# A nanobody against small ribosomal subunit protein uS5

An isoleucine on a β-strand of small ribosomal subunit protein uS5 offered a binder both a hydrophobic side chain to cover and a backbone to pair with. Charged residues surrounded it, with a helix and a loop nearby.

Target sequence: MIRQRPVKPVSQYDDKVIEIRRVSRVVKGGKRFSFRATVVVGNRRGKVGVGIGKGLDVASAVEKAKKKAESNIFTFPLKQERTIPYDVEAKYDASRVRLKPTKAGHGLIAGGSCRTVLDLSGVRDISAKILGRTKNKLTNAMATIEALKKLKSRSGKIGEEKQKKTETVQMASDTNNKEA

Starting nanobody: QVQLVETGGGLVQPGGSLRLSCTASGFTSSINLMRWVRQAPGKGLEWLSGIDVGDGSTTYADSVKGRFTISRDNAKNTLYLQMNSLQPDDTAVYFCAAIELGRDSSGNLFQVGDYWGQGTQVTVSS

Backbone model:
């Protein structure tokens, strides 16, 4: 077989560096420089995270960002291993993102850092629209993360609905264990 | 085409040492971050150490600090990992990997490629 593609070994999480910028600060001796890296990690099966790391060199900033992103990993419901269960919208600072599930095979329609987050999260059939005007890669990625965090599993969503319904019905009965 | 080839793995007794080598070729960008990553049986990837090809700065995971040393021979385009005081839980496939970086229109860096070698087995057993 063709050997032209060294393939990353199978791992729990993949990662991608979406941005490294040089940042400056004023200190006693003049200006000092450091690097800020933004990294997305995900398992492509409903787990994803974003993190920032700063360091005096690019390598250390990237590794700190990976570690932070891994500590920020969360799970969202990935319907049929392809999409999200319903429409969601979220904002982060000036960024605002709306996610809409699409039919199987329609693909990942998203731009910029939103696309990177959704790709690593494992969503394959989705439409993402950036509603805000910002081009900031970090805040657009974080808005996408916040939107995904709003998704509830069927069990979790049913639990919240049961609690709400129990409160409504409770005016007629005091037995709370009928949901157990 | 970018290629990374690891050598130097093998069987070693607890407390022993090994030196891994990684020969790199085919990069089109001068901005690369090289690193060693391992994968123990049934576990995920664990980043161990990294080096910036440009300025030679190094970083280490806490789990290997003081025992492992990353270095590079610029003339041979070869990355090394010296591993000392090896223990059975260091048993893993060890990968050489590189992130290739590009610049956007604002001068910020971003990942254009993530390349991996085939890995070399290190087994620490009495």
């Amino acid at each position: 077989m063709i050997r032209q593609r060294p393939v990353k070994p199978v791992s729990q999480y993949d990662d991608k560096v979406i941005e490294i910028r040089r940042v400056s600060r004023v200190v006693k001796g003049g200006k000092r420089f450091s690097f800020r890296a933004t990294v997305v990690v995900g398992n492509r099966r409903g787990k994803v995270g974003v993190g920032i790391g700063k360091g005096l060199d690019v390598a250390s900033a990237v590794e700190k960002a990976k570690k932070k992103a891994e500590s920020n990993i969360f799970t969202f419901p990935l319907k049929q291993e392809r999409t999200i269960p319903y429409d969601v919208e979220a904002k982060y600072d000036a960024s605002r993102v709306r996610l809409k599930p699409t039919k199987a095979g329609h693909g990942l329609i998203a731009g910029g850092s939103c696309r990177t987050v959704l790709d690593l999260s494992g969503v394959r059939d989705i439409s993402a629209k950036i509603l805000g005007r910002t081009k900031n890669k970090l805040t657009n990625a974080m808005a996408t993360i916040e939107a995904l965090k709003k998704l509830k599993s069927r069990s979790g969503k049913i639990g919240e609905e049961k609690q709400k319904k129990t409160e409504t019905v409770q005016m007629a009965s005091d037995t709370n264990n009928k949901e157990a | 085409q970018v290629q990374l080839v690891e050598t130097g793995g093998g069987l070693v007794q607890p407390g022993g040492s090994l030196r891994l080598s990684c020969t790199a070729s085919g990069f089109t960008s001068s901005i690369n971050l090289m690193r060693w990553v391992r994968q123990a049986p049934g576990k995920g990837l664990e980043w161990l150490s990294g080096i910036d090809v440009g300025d030679g700065s190094t970083t280490y995971a806490d789990s290997v600090k003081g025992r492992f040393t990353i270095s590079r021979d610029n003339a041979k385009n070869t990355l090394y990992l010296q591993m000392n005081s090896l223990q059975p839980d260091d048993t893993a496939v060890y990968f050489c990997a590189a992130i290739e970086l590009g610049r956007d229109s604002s001068g910020n860096l971003f990942q254009v490629g993530d390349y991996w070698g085939q890995g070399t087995q290190v087994t620490v057993s009495s």

All structures and outcomes described here were predicted by computation, and none was measured in the laboratory. Residues are numbered sequentially along each chain, without an antibody numbering scheme.

## CDR2 and CDR3 along the helix and strand

The first step combined Thr59→Lys, Leu101→Asn and Asn108→Thr in the binder, where the original residues touched target Ser60, Ile20 and Arg21, respectively. The calculation strongly disfavored this set. No reliable pose emerged, although replacing hydrophobic leucine with a polar amide beside Ile20 was a plausible cost.

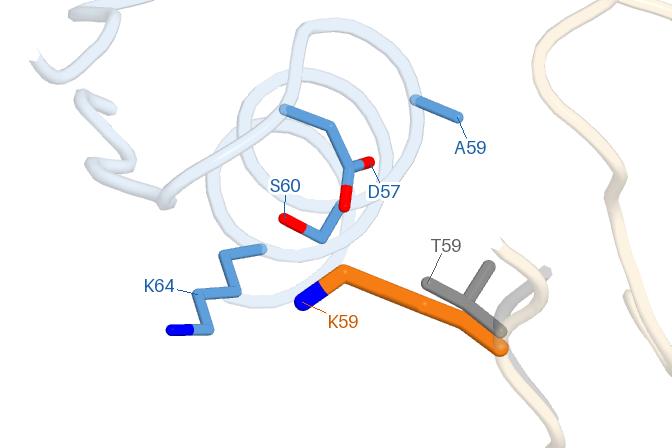
Thr59→Lys laid onto the earlier pose, with the old side chain gray, the new one orange, and target Asp57, Ala59, Ser60 and Lys64 blue. The close-ups each come from a single predicted structure, whose polar contacts are dashed; the text follows the consensus of the predictions, so the two can differ.

The second step introduced Ser57→Gly, Ser105→Asp and Phe110→Tyr. Binder Ser57 had rested against target Asp57, Ser105 had no lasting partner, and Phe110 grazed target Val17 and Ile18. This variant was predicted to bind far worse than the start. Its placement was too uncertain to single out a cause.

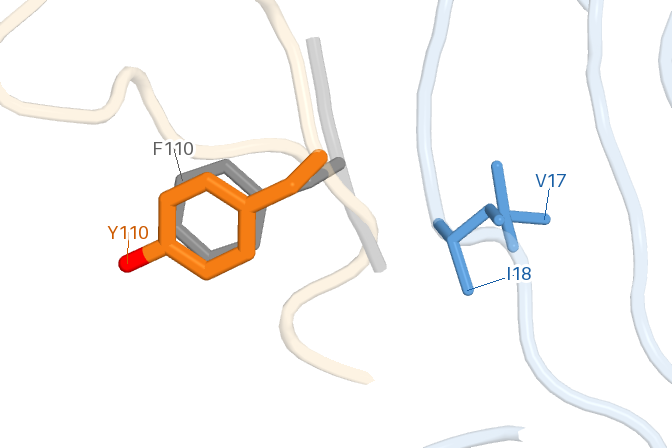
Phe110→Tyr beside target Val17 and Ile18.

Next came Ser57→Asn, Thr59→His and Gln111→Trp. The serine and threonine had met target Asp57 and Ser60, while the glutamine lay against target Lys16 and Val17, hydrogen bonding to the valine's backbone through both main chain and side chain. The replacements were predicted to destabilize the complex greatly, leaving no dependable pose. Tryptophan may have been unable to reproduce the amide's bond, but it was not tested alone.

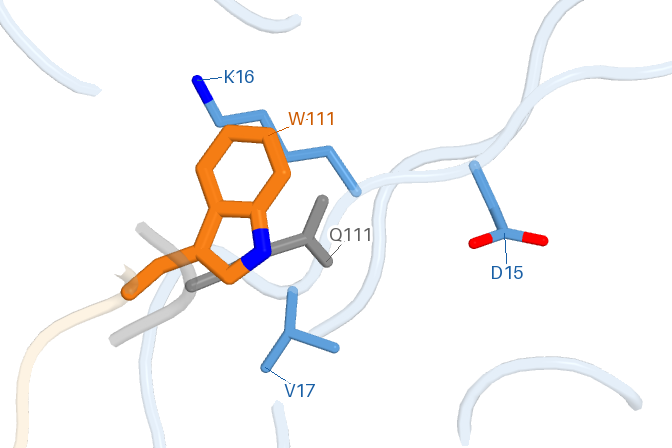
Gln111→Trp laid onto the earlier pose near target Asp15, Lys16 and Val17.

The fourth step made Ser57→Pro, Asn108→Tyr and Gln111→Asn, at the contacts with target Asp57, Arg21 and the Lys16–Val17 stretch. These were predicted to diminish binding sharply, and the binder could not be placed with confidence. The shorter amide might have fallen short of the strand, or proline might have strained CDR2.

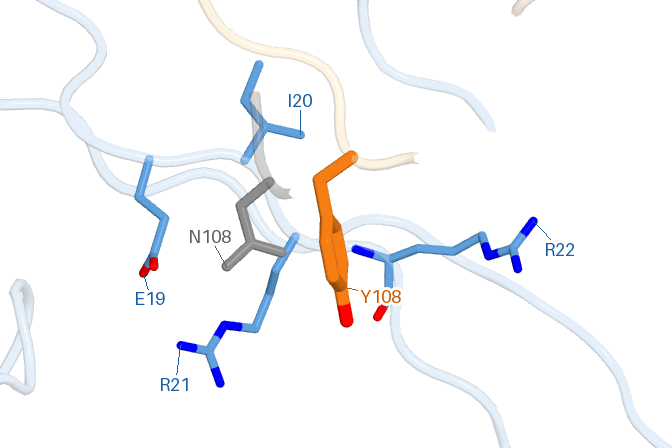
Asn108→Tyr laid onto the earlier pose beside target Glu19, Ile20, Arg21 and Arg22.

Gly54→Asn, Asn108→Asp and Phe110→Tyr followed. The glycine had made no consistent contact, the asparagine touched target Arg21, and the phenylalanine skimmed target Val17 and Ile18. The combination was predicted to be severely damaging. Without a trustworthy pose, repulsion between the new aspartate and target Glu19 remained conjecture.

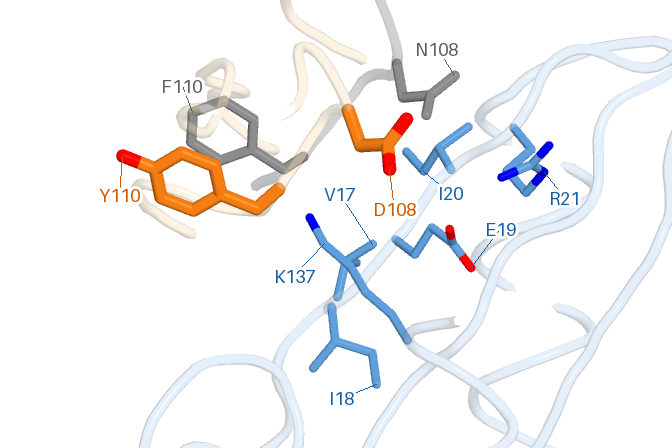
Asn108→Asp and Phe110→Tyr with target Val17 through Arg21 and Lys137.

The sixth step tested Leu109→Trp alone. This binder leucine lay against target Ile20, and their backbones shared a hydrogen bond. The calculation heavily disfavored tryptophan and found no convincing pose, suggesting that the starting interface could not readily accommodate the large ring.

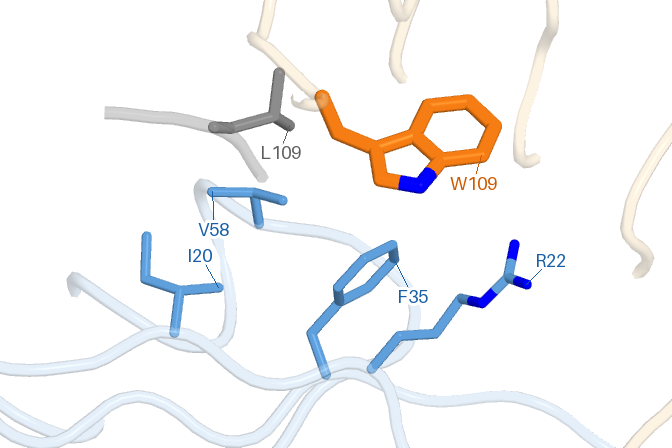
Leu109→Trp among target Ile20, Arg22, Phe35 and Val58.

## The CDR2 edge and the hydrophobic patch

The seventh step, still built on the starting nanobody, made Asp55→Thr at a CDR2 position with no persistent target contact. It was predicted to boost binding and became the best design so far. Thr55 gained no steady partner, but binder Ser57 now hydrogen bonded to target Asp57. Removing a negative charge may have eased the loop's approach to that acidic residue.

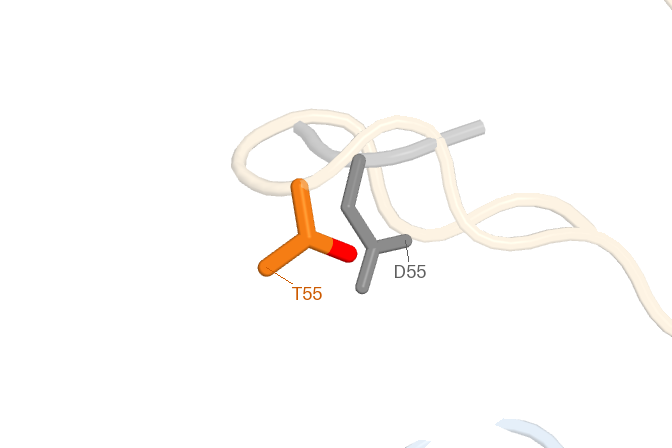
Asp55→Thr, with no target residue close enough to be drawn.

To this design the eighth step added Ser57→Gly, Asn108→Tyr and Leu109→Trp. The serine had bonded to target Asp57, the asparagine bonded to target Glu19 while touching Arg21, and the leucine covered target Ile20. Much worse binding was predicted. Gly57 only brushed Asp57, and Tyr108 touched Glu19 and Arg21 without a hydrogen bond. Trp109 kept the Ile20 contacts, and binder Asp114 gained a salt bridge to target Lys8. The lost hydrogen bonds or the adjacent bulky rings could have been responsible.

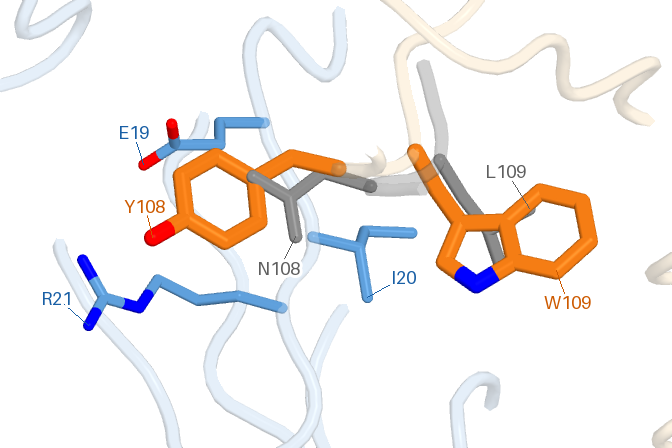
Leu109→Trp and Asn108→Tyr against target Glu19, Ile20 and Arg21.

The ninth step applied Ser57→Gly, Thr59→Gln and Leu109→Met to the Thr55 design, at its contacts with target Asp57, Ser60 and Ile20. The calculation favored the set, and all were carried forward. Met109 preserved the Ile20 contacts and also reached target Phe35, Gln59 stayed against Ser60, and binder Leu45 picked up target Lys8. Flexible methionine's wider hydrophobic coverage may have outweighed the loss of hydrogen bonds to target Asp57 and Glu19, though its contribution was not isolated.

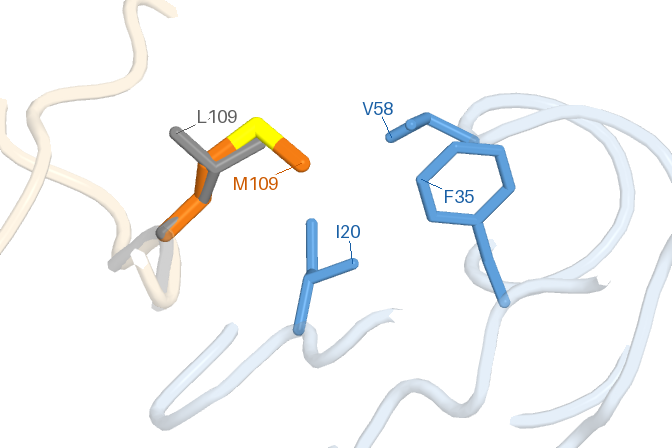
Leu109→Met with target Ile20, Phe35 and Val58.

The tenth step comprised Arg103→Ala, Met109→Leu and Phe110→Tyr. The arginine had no regular partner, the methionine spanned target Ile20 and Phe35, and the phenylalanine lightly met target Val17 and Ile18. Together they were predicted to destabilize the complex severely. Leu109 retained the backbone bond but lost the side-chain packing, Tyr110 merely grazed Ile18, and Ala103 stayed unengaged. Poorer hydrophobic coverage was a possible cause. Since leucine had covered Ile20 in earlier designs, the other replacements may also have disturbed the loop.

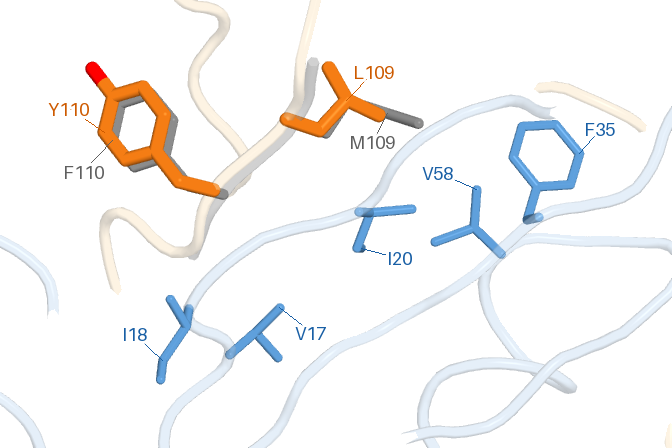
Met109→Leu and Phe110→Tyr near target Val17, Ile18, Ile20, Phe35 and Val58.

## CDR3 and the acidic end of the strand

The eleventh step brought Gln59→Thr, Met109→Trp and Asp114→Lys. The glutamine had touched target Ser60, the methionine covered target Ile20 and Phe35, and the aspartate sat near the likewise negative target Asp15. The variant was predicted to bind worse than the best design so far. In a shifted pose, Thr59 and Trp109 kept their predecessors' partners, while Lys114 formed salt bridges with target Asp14 and Asp15, and binder Arg35 with target Asp15 and Glu63. Binder Leu45 and Trp116 lost target Lys8, but the contacts did not clearly explain the decline.

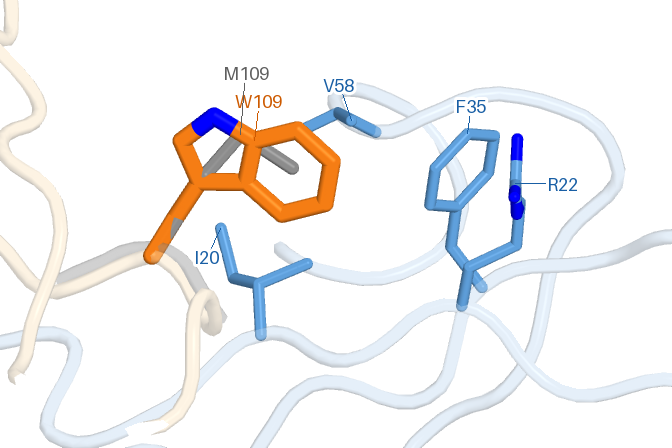
Met109→Trp among target Ile20, Arg22, Phe35 and Val58.

The twelfth step joined Met109→Trp, Phe110→Tyr and Asp114→Lys. The outgoing residues respectively covered target Ile20 and Phe35, brushed Val17 and Ile18, and faced Asp15. This combination was predicted to be advantageous and became the best design so far.

The pose again shifted. Trp109 held Ile20 and Phe35, Lys114 bridged to target Asp14 and Asp15 and bonded to the latter's backbone, and binder Arg35 paired with target Asp15 and Glu63. Tyr110 added a glancing contact with target Lys137, while some packing on target Lys8 and Val58 was lost. Matching charges plausibly helped, and the new pose may have made room for tryptophan. Yet the previous step also had Trp109 and Lys114, so the difference lay in Tyr110, the retained Gln59 or both, for reasons the contacts left unclear.

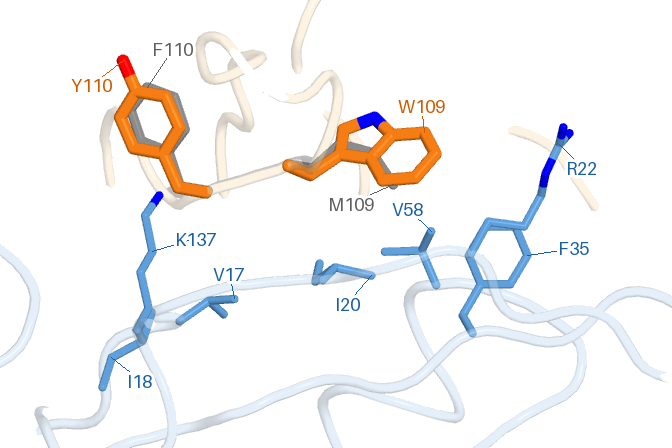
Met109→Trp and Phe110→Tyr with target residues including Val17, Ile18, Ile20, Phe35 and Lys137.

## Polar contacts flanking the hydrophobic patch

The thirteenth step made only Asn108→Asp. In the best design so far, this binder asparagine hydrogen bonded to target Glu19 and leaned on Arg21. The replacement was predicted to diminish binding greatly. Asp108 gained a salt bridge to Arg21 but placed its charge beside Glu19, and the pose moved, bringing binder Arg35 near the similarly positive target Lys66. Repulsion and the lost hydrogen bond probably outweighed the new ion pair.

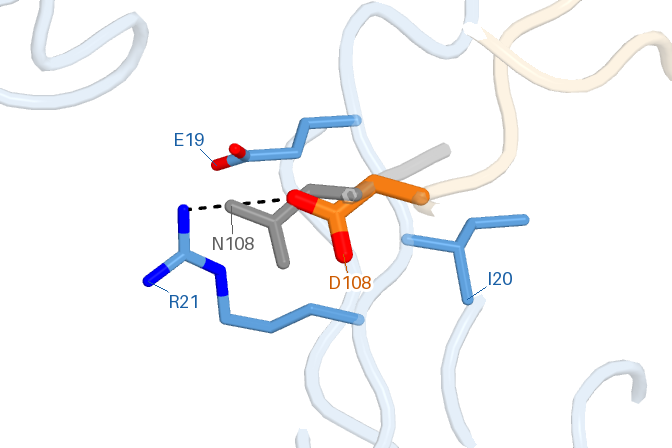
Asn108→Asp beside target Glu19, Ile20 and Arg21.

Ile51→Tyr, Thr55→Asn and Asn108→Trp were tried next. The isoleucine scarcely reached target Ala59, the threonine by now touched and hydrogen bonded to target Asp57, and the asparagine engaged target Glu19 and Arg21. The set was strongly disfavored by the calculation. No reliable pose was available, but crowding by the rings and the loss of polar contacts were both plausible.

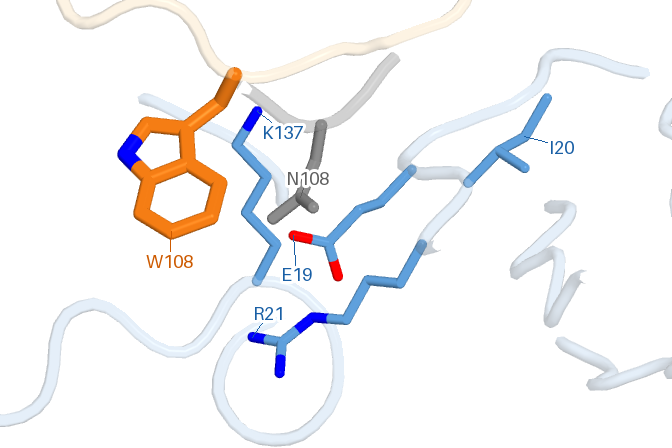
Asn108→Trp laid onto the earlier pose near target Glu19, Ile20, Arg21 and Lys137.

The fifteenth step combined Gly54→Pro, Thr55→Ser and Trp109→Leu. The glycine lacked a stable contact, the threonine held target Asp57, and the tryptophan covered target Ile20 and Phe35. These replacements were predicted to be highly damaging. In an altered pose, Pro54 met target Arg22, but Ser55 let go of Asp57, and Leu109 lost both Phe35 and the backbone bond to Ile20. Binder Arg35 also lost its bridge to target Asp15. Smaller side chains or a stiffened CDR2 may have unseated the binder.

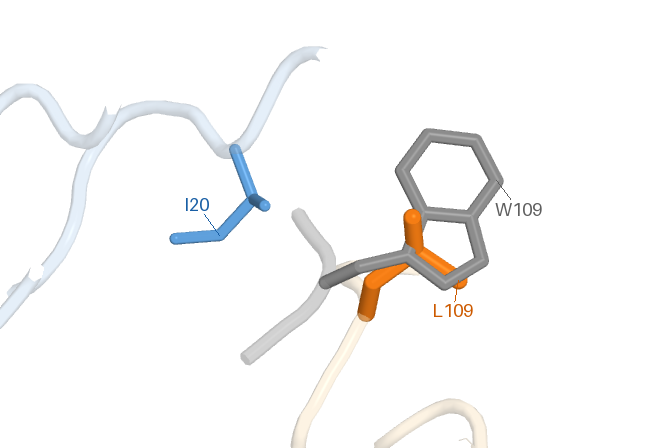
Trp109→Leu beside target Ile20, with the old binder laid onto the new pose.

## The interface as a whole

The best design overall came from the twelfth step and was predicted to bind far better than the start. It carried Asp55→Thr, Ser57→Gly, Thr59→Gln, Leu109→Trp, Phe110→Tyr and Asp114→Lys.

Final sequence: QVQLVETGGGLVQPGGSLRLSCTASGFTSSINLMRWVRQAPGKGLEWLSGIDVGTGGTQYADSVKGRFTISRDNAKNTLYLQMNSLQPDDTAVYFCAAIELGRDSSGNWYQVGKYWGQGTQVTVSS

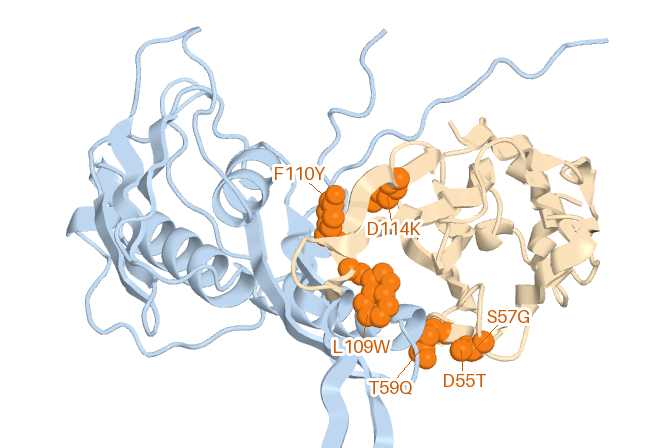
The final complex, with the target pale blue, the binder pale orange and side chains that differ from the start as orange spheres.

The predictions favored a CDR3 that paired with the target strand, through backbone bonds from binder positions 109 and 111 to Ile20 and Val17. The preferred designs kept Leu101 and Gln111 and reached target Phe35 with a large hydrophobic residue at 109: methionine, or tryptophan when accompanied by Gln59, Tyr110 and Lys114. Around this core, the best design set positive Lys114 and Arg35 against target Asp14, Asp15 and Glu63, neutral Thr55 against target Asp57, and the small amide of Asn108 by target Glu19 and Arg21. Its framework residues Gln39, Leu45, Phe95 and Trp116 held the target loop around Pro9.

The calculations argued against aspartate at binder positions 55 and 108 and against introducing Trp109 alone. Less certainly, because those replacements came in groups, they also disfavored aromatic rings at 108 and the loss of Leu101 or Gln111.